Target, a histidine kinase from Pontibacter (possibly a single domain of it): MDVSQIDLQQLRVKHIFFKTKVRALLYGGTYDEALFSDKSPVTAWLNTTGKQRYAHYPETSELASLHQGLIILAQSLYRQYCSGNIEQAHEMLKDMDQQSERFLVLLSKVEQEVLGNTIAGADAR

Starting binder, a nanobody numbered sequentially along its chain: QVQLQESGGGLVQPGGSLRLSCAASGSVSDILIMGWYRQVPGKERELVATILSNGDAAFADSARGRFTISRGNAKNTVYLQMNNLKPEDTAVYYCWSLGRDSTNFFTWGQGTQVTVSS

Computed backbone of the complex, before any changes:
């Protein structure tokens, strides 16, 4: 597994962990303030590895904007849950799930583009 | 698809106030999040404030306590009330939306200039 496969797989794992922790909020899970903020490991990856090695893929900036939206949804979901608005919190989890699917599609597109560039570069040599 | 039209920018003295407006049109029922980014020349865009369809709002640290964000009665218009403005708030302010469905789920406005100077 080359460096780009490791990089992008780390982002995927960080995203799935974020999503898993958001879902857990509806079942007594802990609200992790750092995870549900701009200190999120996903945000950290995008501001470092993403900018340094993947900035030329337009999907990288889309992933960043989308994750900012996911953070805001998670914060609001928790506030609704704590206020006793359980049905609204579940509806917001559906919105979270839909935006998570979009995140994974964008990430897969970057993975395919990186693989295609690697194969094309090797063939041209 | 969604279109966003911004207004309310301008020149203001330090300590002054401005109210930015963003009117959404088109597929507005698909909008999940609306908000404001700003960009200082030579820097990347930064989030200022967001508001969900349920009225929940969030703010960047630089805006918290000085700015408020609200929706109009029809929920198609979002307002950013900026109070106690400082020279460092000088930027182009962009309205932004995230939609639930569509081929273009992000939409950006064209930007409105806010200048805070004596």
């Amino acid at each position: 597994m080359d460096v780009s496969q490791i990089d992008l797989q780390q982002l995927r794992v960080k995203h799935i962990f974020f999503k898993t922790k958001v879902r857990a909020l509806l079942y007594g899970g802990t609200y992790d303030e750092a995870l549900f903020s701009d200190k999120s490991p996903v945000t950290a990856w995008l501001n470092t590895t993403g900018k340094q090695r993947y900035a030329h893929y337009p999907e990288t900036s889309e992933l960043a904007s989308l994750h900012q939206g996911l953070i805001i949804l998670a914060q609001s979901l928790y506030r609704q849950y704590c206020s006793g608005n359980i049905e609204q919190a579940h509806e917001m989890l559906k919105d979270m799930d839909q935006q998570s699917e979009r995140f994974l599609v964008l990430l897969s597109k970057v993975e395919q583009e990186v693989l295609g560039n690697t194969i094309a570069g090797a063939d041209a040599r | 698809q969604v279109q966003l039209q911004e207004s309310g920018g301008g020149l203001v003295q330090p300590g002054g106030s401005l109210r930015l407006s963003c009117a959404a049109s088109g597929s507005v029922s698909d909008i999940l999040i609306m908000g404001w980014y700003r960009q200082v020349p030579g820097k990347e865009r930064e989030l200022v404030a967001t508001i969900l369809s349920n009225g929940d709002a969030a703010f960047a640290d630089s805006a918290r306590g000085r700015f408020t964000i609200s929706r109009g009665n029809a929920k198609n218009t979002v307002y950013l009330q900026m109070n106690n403005l400082k020279p460092e708030d000088t930027a182009v302010y962009y309205c932004w939306s995230l939609g639930r469905d569509s081929t273009n789920f992000f939409t950006w406005g064209q930007g409105t200039q806010v200048t805070v100077s004596s």

The site is a helical surface where target Leu66, Gly69, Ile72 and Leu73 form a nonpolar patch, bordered by polar residues including Glu62, Ser65, Ser76, Arg79, Asp95, Gln99 and Arg102. All three binder CDRs and part of the framework touch the site. The structures and binding effects described here are computed, not measured. Every substitution is in the binder and is judged against the current lead, initially the starting design.

## Variant 1: L52F and F105M

Modeled together, L52F and F105M appear to impair binding severely. In the lead, Leu52 in CDR2 rests against target Ile72 and Leu73, and Phe105 in CDR3 against target Arg102. The variant cannot be placed reliably on the target, so its contacts offer no explanation.

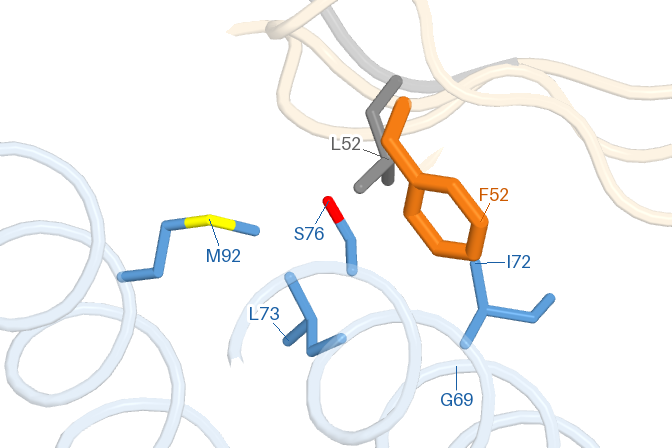
L52F laid onto the earlier pose near target Ile72 and Leu73, with the old side chain gray, the new one orange and target residues blue. Here and below, any dashes link polar atoms that lie close in one sampled model; the description keeps to bonds found in a majority of the models.

## Variant 2: I33V and A57V

I33V with A57V is expected to leave affinity about the same. In CDR1, the shorter Val33 packs against target Ile72 instead of Gly69, while Val57 in CDR2 remains peripheral. Binder Tyr37 loses its hydrogen bond to target Gln68 with no evident net cost. The lead is unchanged.

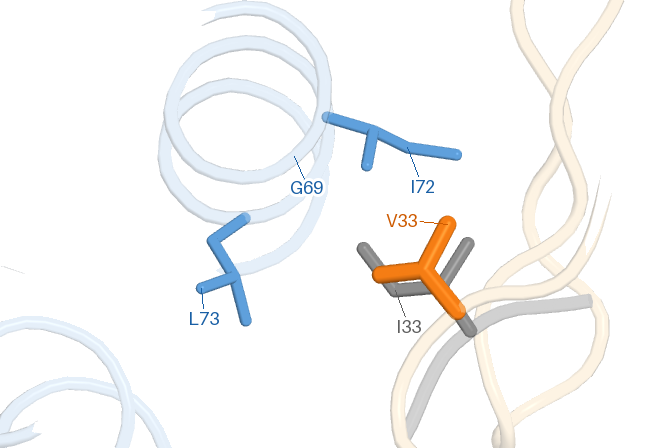
I33V beside target Gly69, Ile72 and Leu73.

## Variant 3: F105E and F106N

For F105E with F106N, the predicted direction of binding is downward. Glu105 gives up packing on target Arg102 and brings a negative charge near target Glu62. Asn106 only grazes the target, whereas Phe106 covers its Glu62, Ser65 and Leu66. Repulsion, lost packing or both may be responsible.

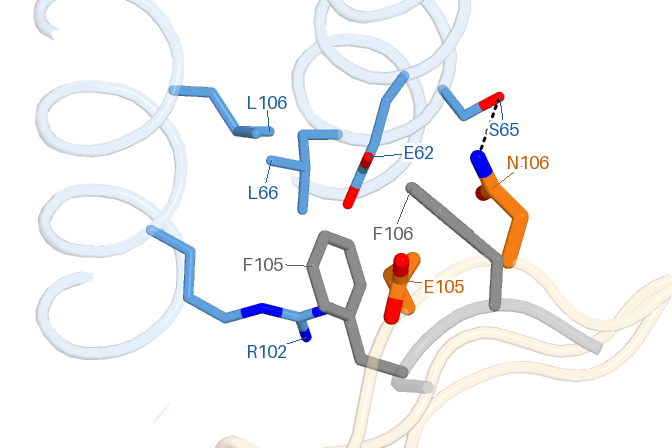
F105E and F106N with target Glu62, Ser65, Leu66 and Arg102.

## Variant 4: L52M and L98K

Carrying L52M and L98K, the binder is predicted to interact far more weakly than the current lead. It adopts a different pose, with Met52 leaving target Ile72 and Leu73 for Gln88 and Met92. In CDR3, Lys98 trades packing on target Leu66 and Gln99 for a salt bridge to Asp95. A charge may suit the nonpolar patch poorly, though neither substitution is isolated.

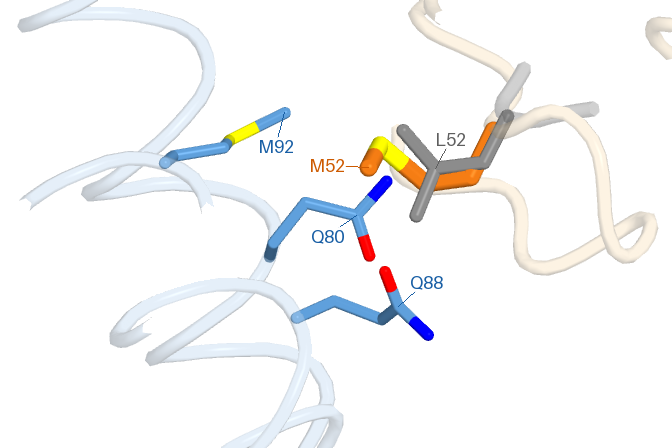
L52M near target Gln80, Gln88 and Met92, with the old binder laid onto the new pose.

## Variant 5: D101R and S102G

The computed outcome of D101R with S102G is improved engagement of the target. Both CDR3 positions go from skimming target Arg102 to hydrogen bonding with it through the backbone, and binder Ile33 adds packing on target Ile72. Glycine's flexibility may help the loop settle, but the two contributions cannot be separated. Both substitutions enter the lead.

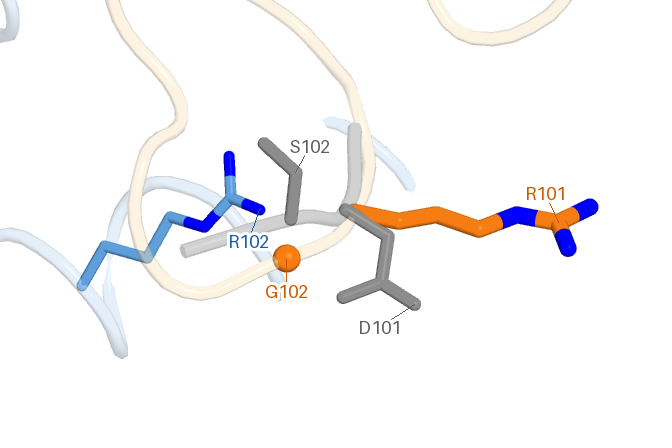
D101R and S102G beside target Arg102.

## Variant 6: L32I and G99S

The variant with L32I and G99S is predicted to bind worse. Leu32 in CDR1 spans target Leu73, Asp95 and Gln99, whereas Ile32 keeps only Asp95. Ser99 loses the backbone hydrogen bond that Gly99 makes with target Arg102. The pose shifts, suggesting that one or both new shapes fit poorly.

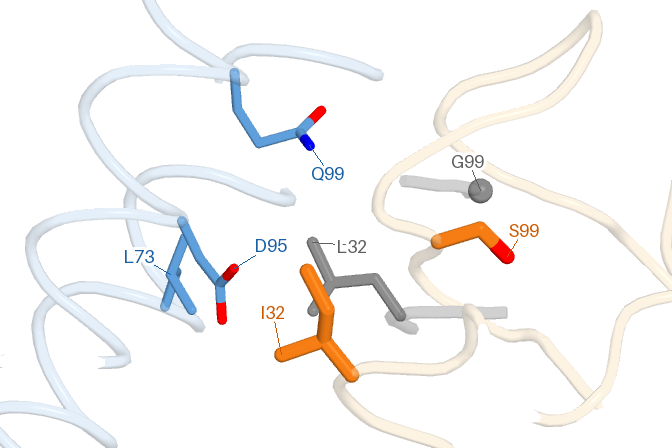
L32I and G99S with target Leu73, Asp95 and Gln99.

## Variant 7: A57L

Modeled alone, A57L appears to impair binding. Neither side chain does more than brush the target, so the cost is probably indirect. Binder Leu52 loses packing on target Leu73, and binder Ala58 on target Ile72.

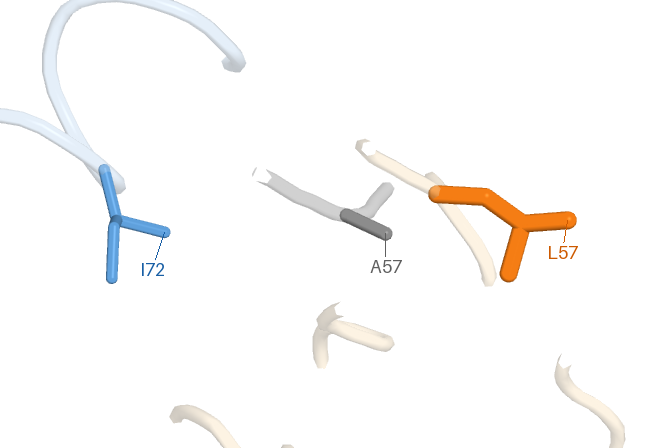
A57L near target Ile72.

## Variant 8: L98Y

L98Y is expected to lower affinity. Tyr98 leaves target Leu66, packs against Leu73, Asp95 and Gln99, and hydrogen bonds to Asp95. The pose shifts, and binder Leu32 loses those same packing partners. The tyrosine seems to gain its contacts by displacing a neighbor.

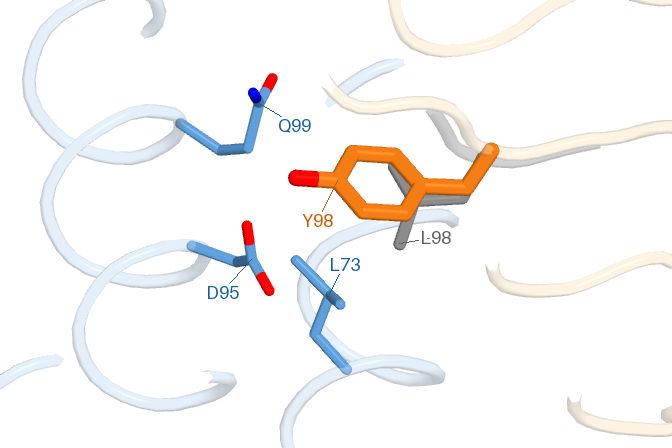
L98Y with target Leu73, Asp95 and Gln99, the old binder laid onto the new pose.

## Variant 9: F106Q

With F106Q, predicted binding moves upward. Where phenylalanine only packs, Gln106 hydrogen bonds to target Ser65 and the backbone of Glu62. A long side chain with an amide tip plausibly suits this polar border. Binder Gly99 also gains a backbone hydrogen bond to target Gln99, and F106Q joins the lead.

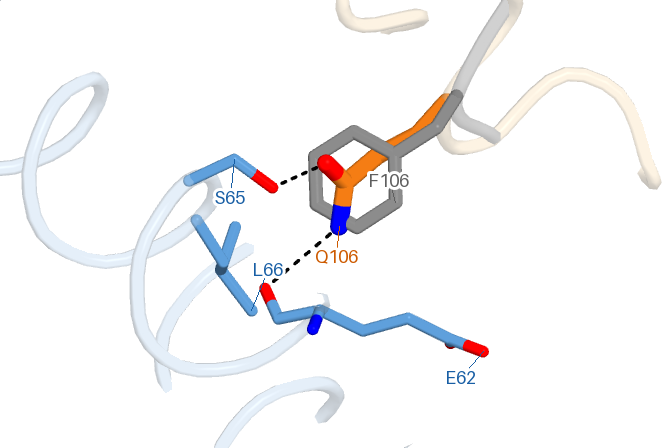
F106Q beside target Glu62, Ser65 and Leu66.

## Variant 10: D56T

Carrying D56T, the binder forms a weaker modeled interaction than the current lead. Asp56 in CDR2 hydrogen bonds to target Ser76 and forms a salt bridge with Arg79. Neutral Thr56 does neither and, in a different pose, lies by target Gln80, Asn85 and Gln88. The carboxylate probably helps hold the binder in register.

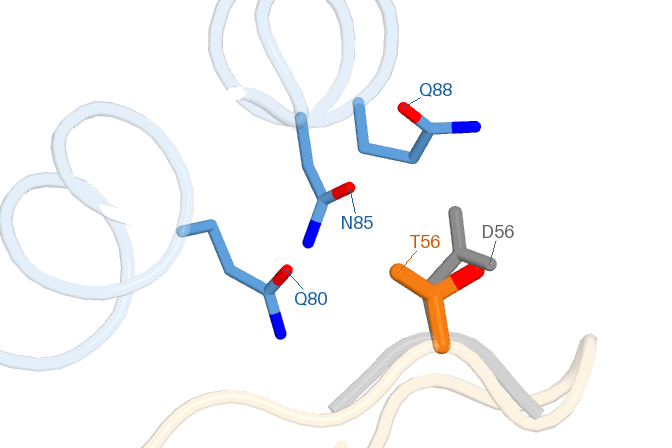
D56T with target Gln80, Asn85 and Gln88, the old binder laid onto the new pose.

## Variant 11: L52T and A57L

The predicted outcome of L52T with A57L is an improvement. Thr52 only grazes target Ile72 and Ser76, giving up leucine's packing, and Leu57 has no consistent contact. The gains lie elsewhere, with binder Leu98 meeting target Gly69 and binder Trp108 meeting target Ser65.

A smaller residue at 52 may let the binder seat differently. However, L52T is not tested alone, and A57L was unfavorable in an earlier lead, so the credit goes to the pair. Both are carried forward.

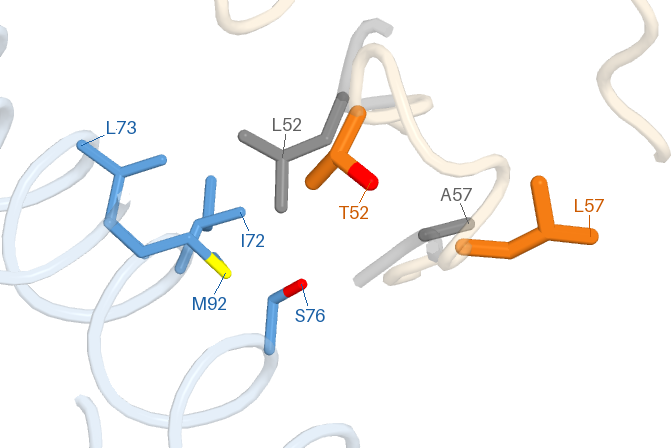
L52T and A57L with target Ile72, Leu73, Ser76 and Met92.

## Variant 12: A58T and L98F

With A58T and L98F, the interface is predicted to bind much as before. Thr58 in CDR2 makes only marginal contact. Phe98 retains leucine's partners, target Leu66, Gly69 and Gln99, and adds Leu73, but binder Leu32 loses target Gln99. The changes may offset each other, and the lead stands.

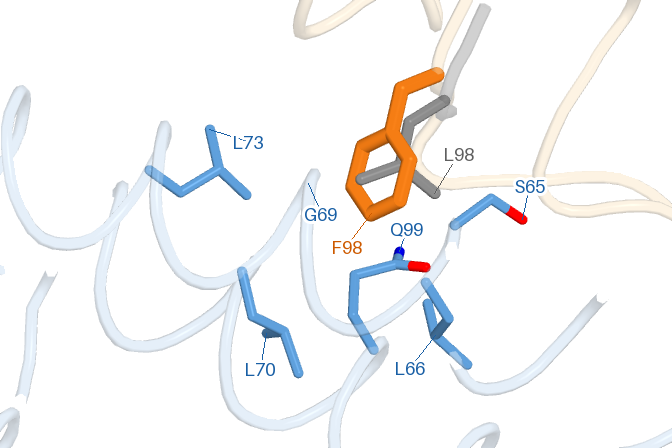
L98F among target Leu66, Gly69, Leu73 and Gln99.

## Variant 13: T52V and G99L

Modeled together, T52V and G99L appear to leave binding essentially unaffected. Val52, similar in size to threonine, also touches the target only lightly. Leu99 keeps the backbone hydrogen bond to target Gln99 and adds one to Arg102, without packing its side chain on the target. Neither substitution is retained.

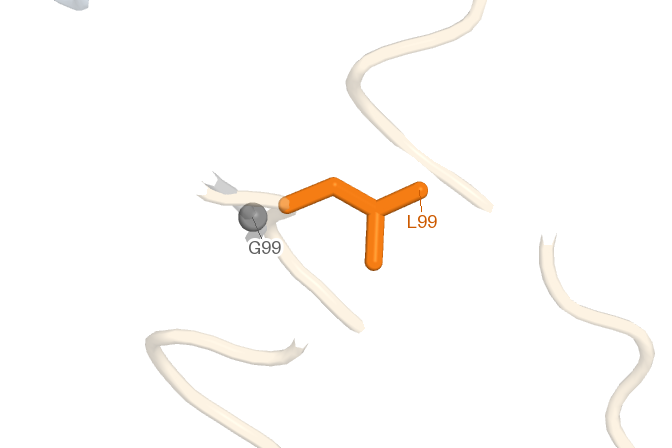
G99L, with no target residue close enough to be drawn.

## Variant 14: L98F

L98F alone is expected to leave affinity intact. The ring again adds target Leu73, while binder Leu32 loses target Gln99 and binder Tyr37 loses target Gln68. Unlike tyrosine in an earlier lead, phenylalanine keeps hold of target Leu66, which may explain why it is tolerated. The lead keeps Leu98.

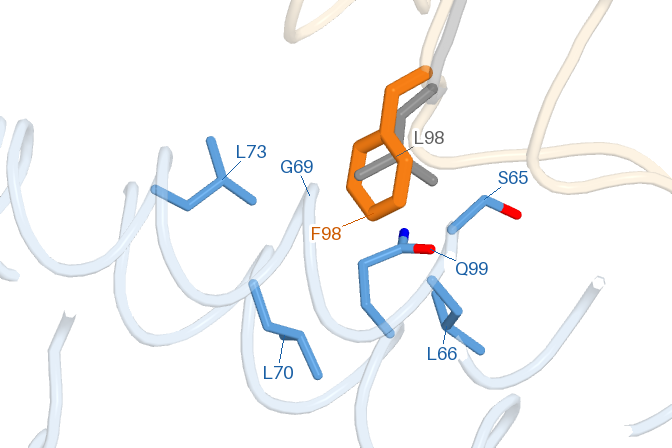
L98F alone, with target Leu66, Gly69, Leu73 and Gln99.

## Variant 15: G99P

For G99P, the computed direction of binding is downward. The backbone hydrogen bond at this position moves from target Gln99 to Arg102, and neighboring binder Leu98 loses target Gly69. Proline lacks a backbone NH and restricts the chain, either of which could disturb CDR3.

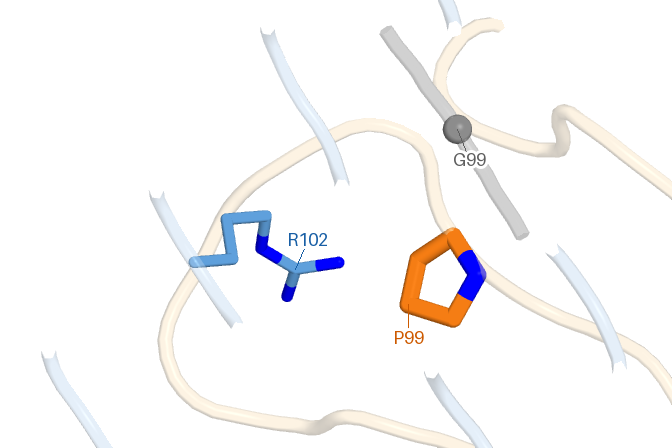
G99P near target Arg102.

## Variant 16: Q106S

Carrying Q106S, the binder is predicted to interact far more weakly than the current lead. Ser106 still hydrogen bonds to target Glu62 and Ser65, but lacks the packing on Ser65 and Leu66 that Gln106 provides in this lead. Binder Leu98 and Gly99 also lose target Gln99. Hydrogen bonding without glutamine's length seems insufficient.

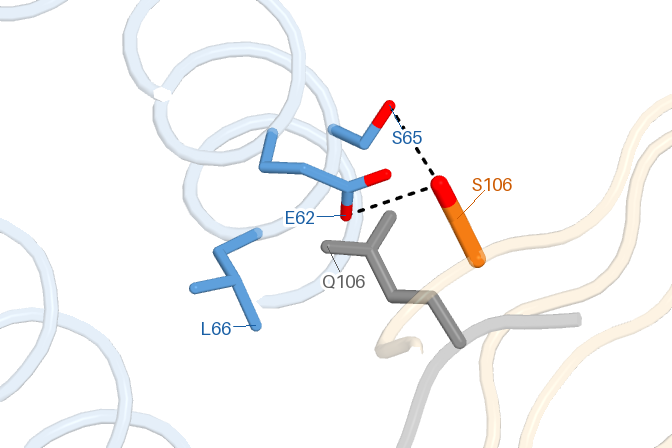
Q106S beside target Glu62, Ser65 and Leu66.

## Variant 17: M34I and Q106T

The modeled outcome of M34I with Q106T is a loss of engagement. Position 34 in CDR1 has no lasting target contact in either form. Thr106 keeps its hydrogen bond and packing with target Ser65 but misses Glu62 and Leu66. This again suggests too short a side chain, although an indirect effect of M34I cannot be excluded.

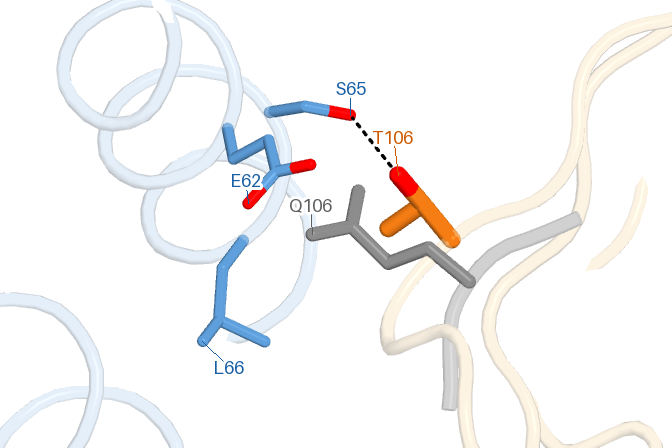
Q106T beside target Glu62, Ser65 and Leu66.

## Final design and target preferences

Variant 11 is the best design overall. It carries L52T, A57L, D101R, S102G and F106Q, and is predicted to bind far better than the starting design, with a confidently modeled interface.

Final sequence: QVQLQESGGGLVQPGGSLRLSCAASGSVSDILIMGWYRQVPGKERELVATITSNGDLAFADSARGRFTISRGNAKNTVYLQMNNLKPEDTAVYYCWSLGRRGTNFQTWGQGTQVTVSS

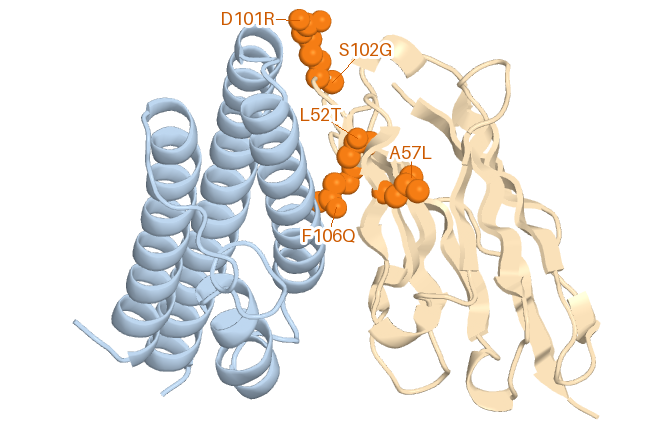
The final complex, with the target pale blue, the binder pale orange and side chains that differ from the start as orange spheres.

The predictions favor a nonpolar center, with binder Leu32, Ile33 and Leu98 covering target Leu66, Gly69, Ile72 and Leu73. Phenylalanine is tolerated at 98, but tyrosine is not. Around this center, they favor an acidic binder Asp56 facing target Ser76 and Arg79, and a long, polar Gln106 that both packs and hydrogen bonds near target Glu62 and Ser65.

Binder Arg100 keeps its salt bridge to target Asp95, and binder Phe105 its packing on target Arg102. Arg101 with Gly102, and Thr52 with Leu57, are favored as pairs within the binder.

The predictions argue against proline at 99, a short side chain at 106, loss of the charge at 56 and Leu57 without the change at 52. Larger residues at 52, lysine at 98 and glutamate at 105 also merit caution, although each was tested only alongside another substitution.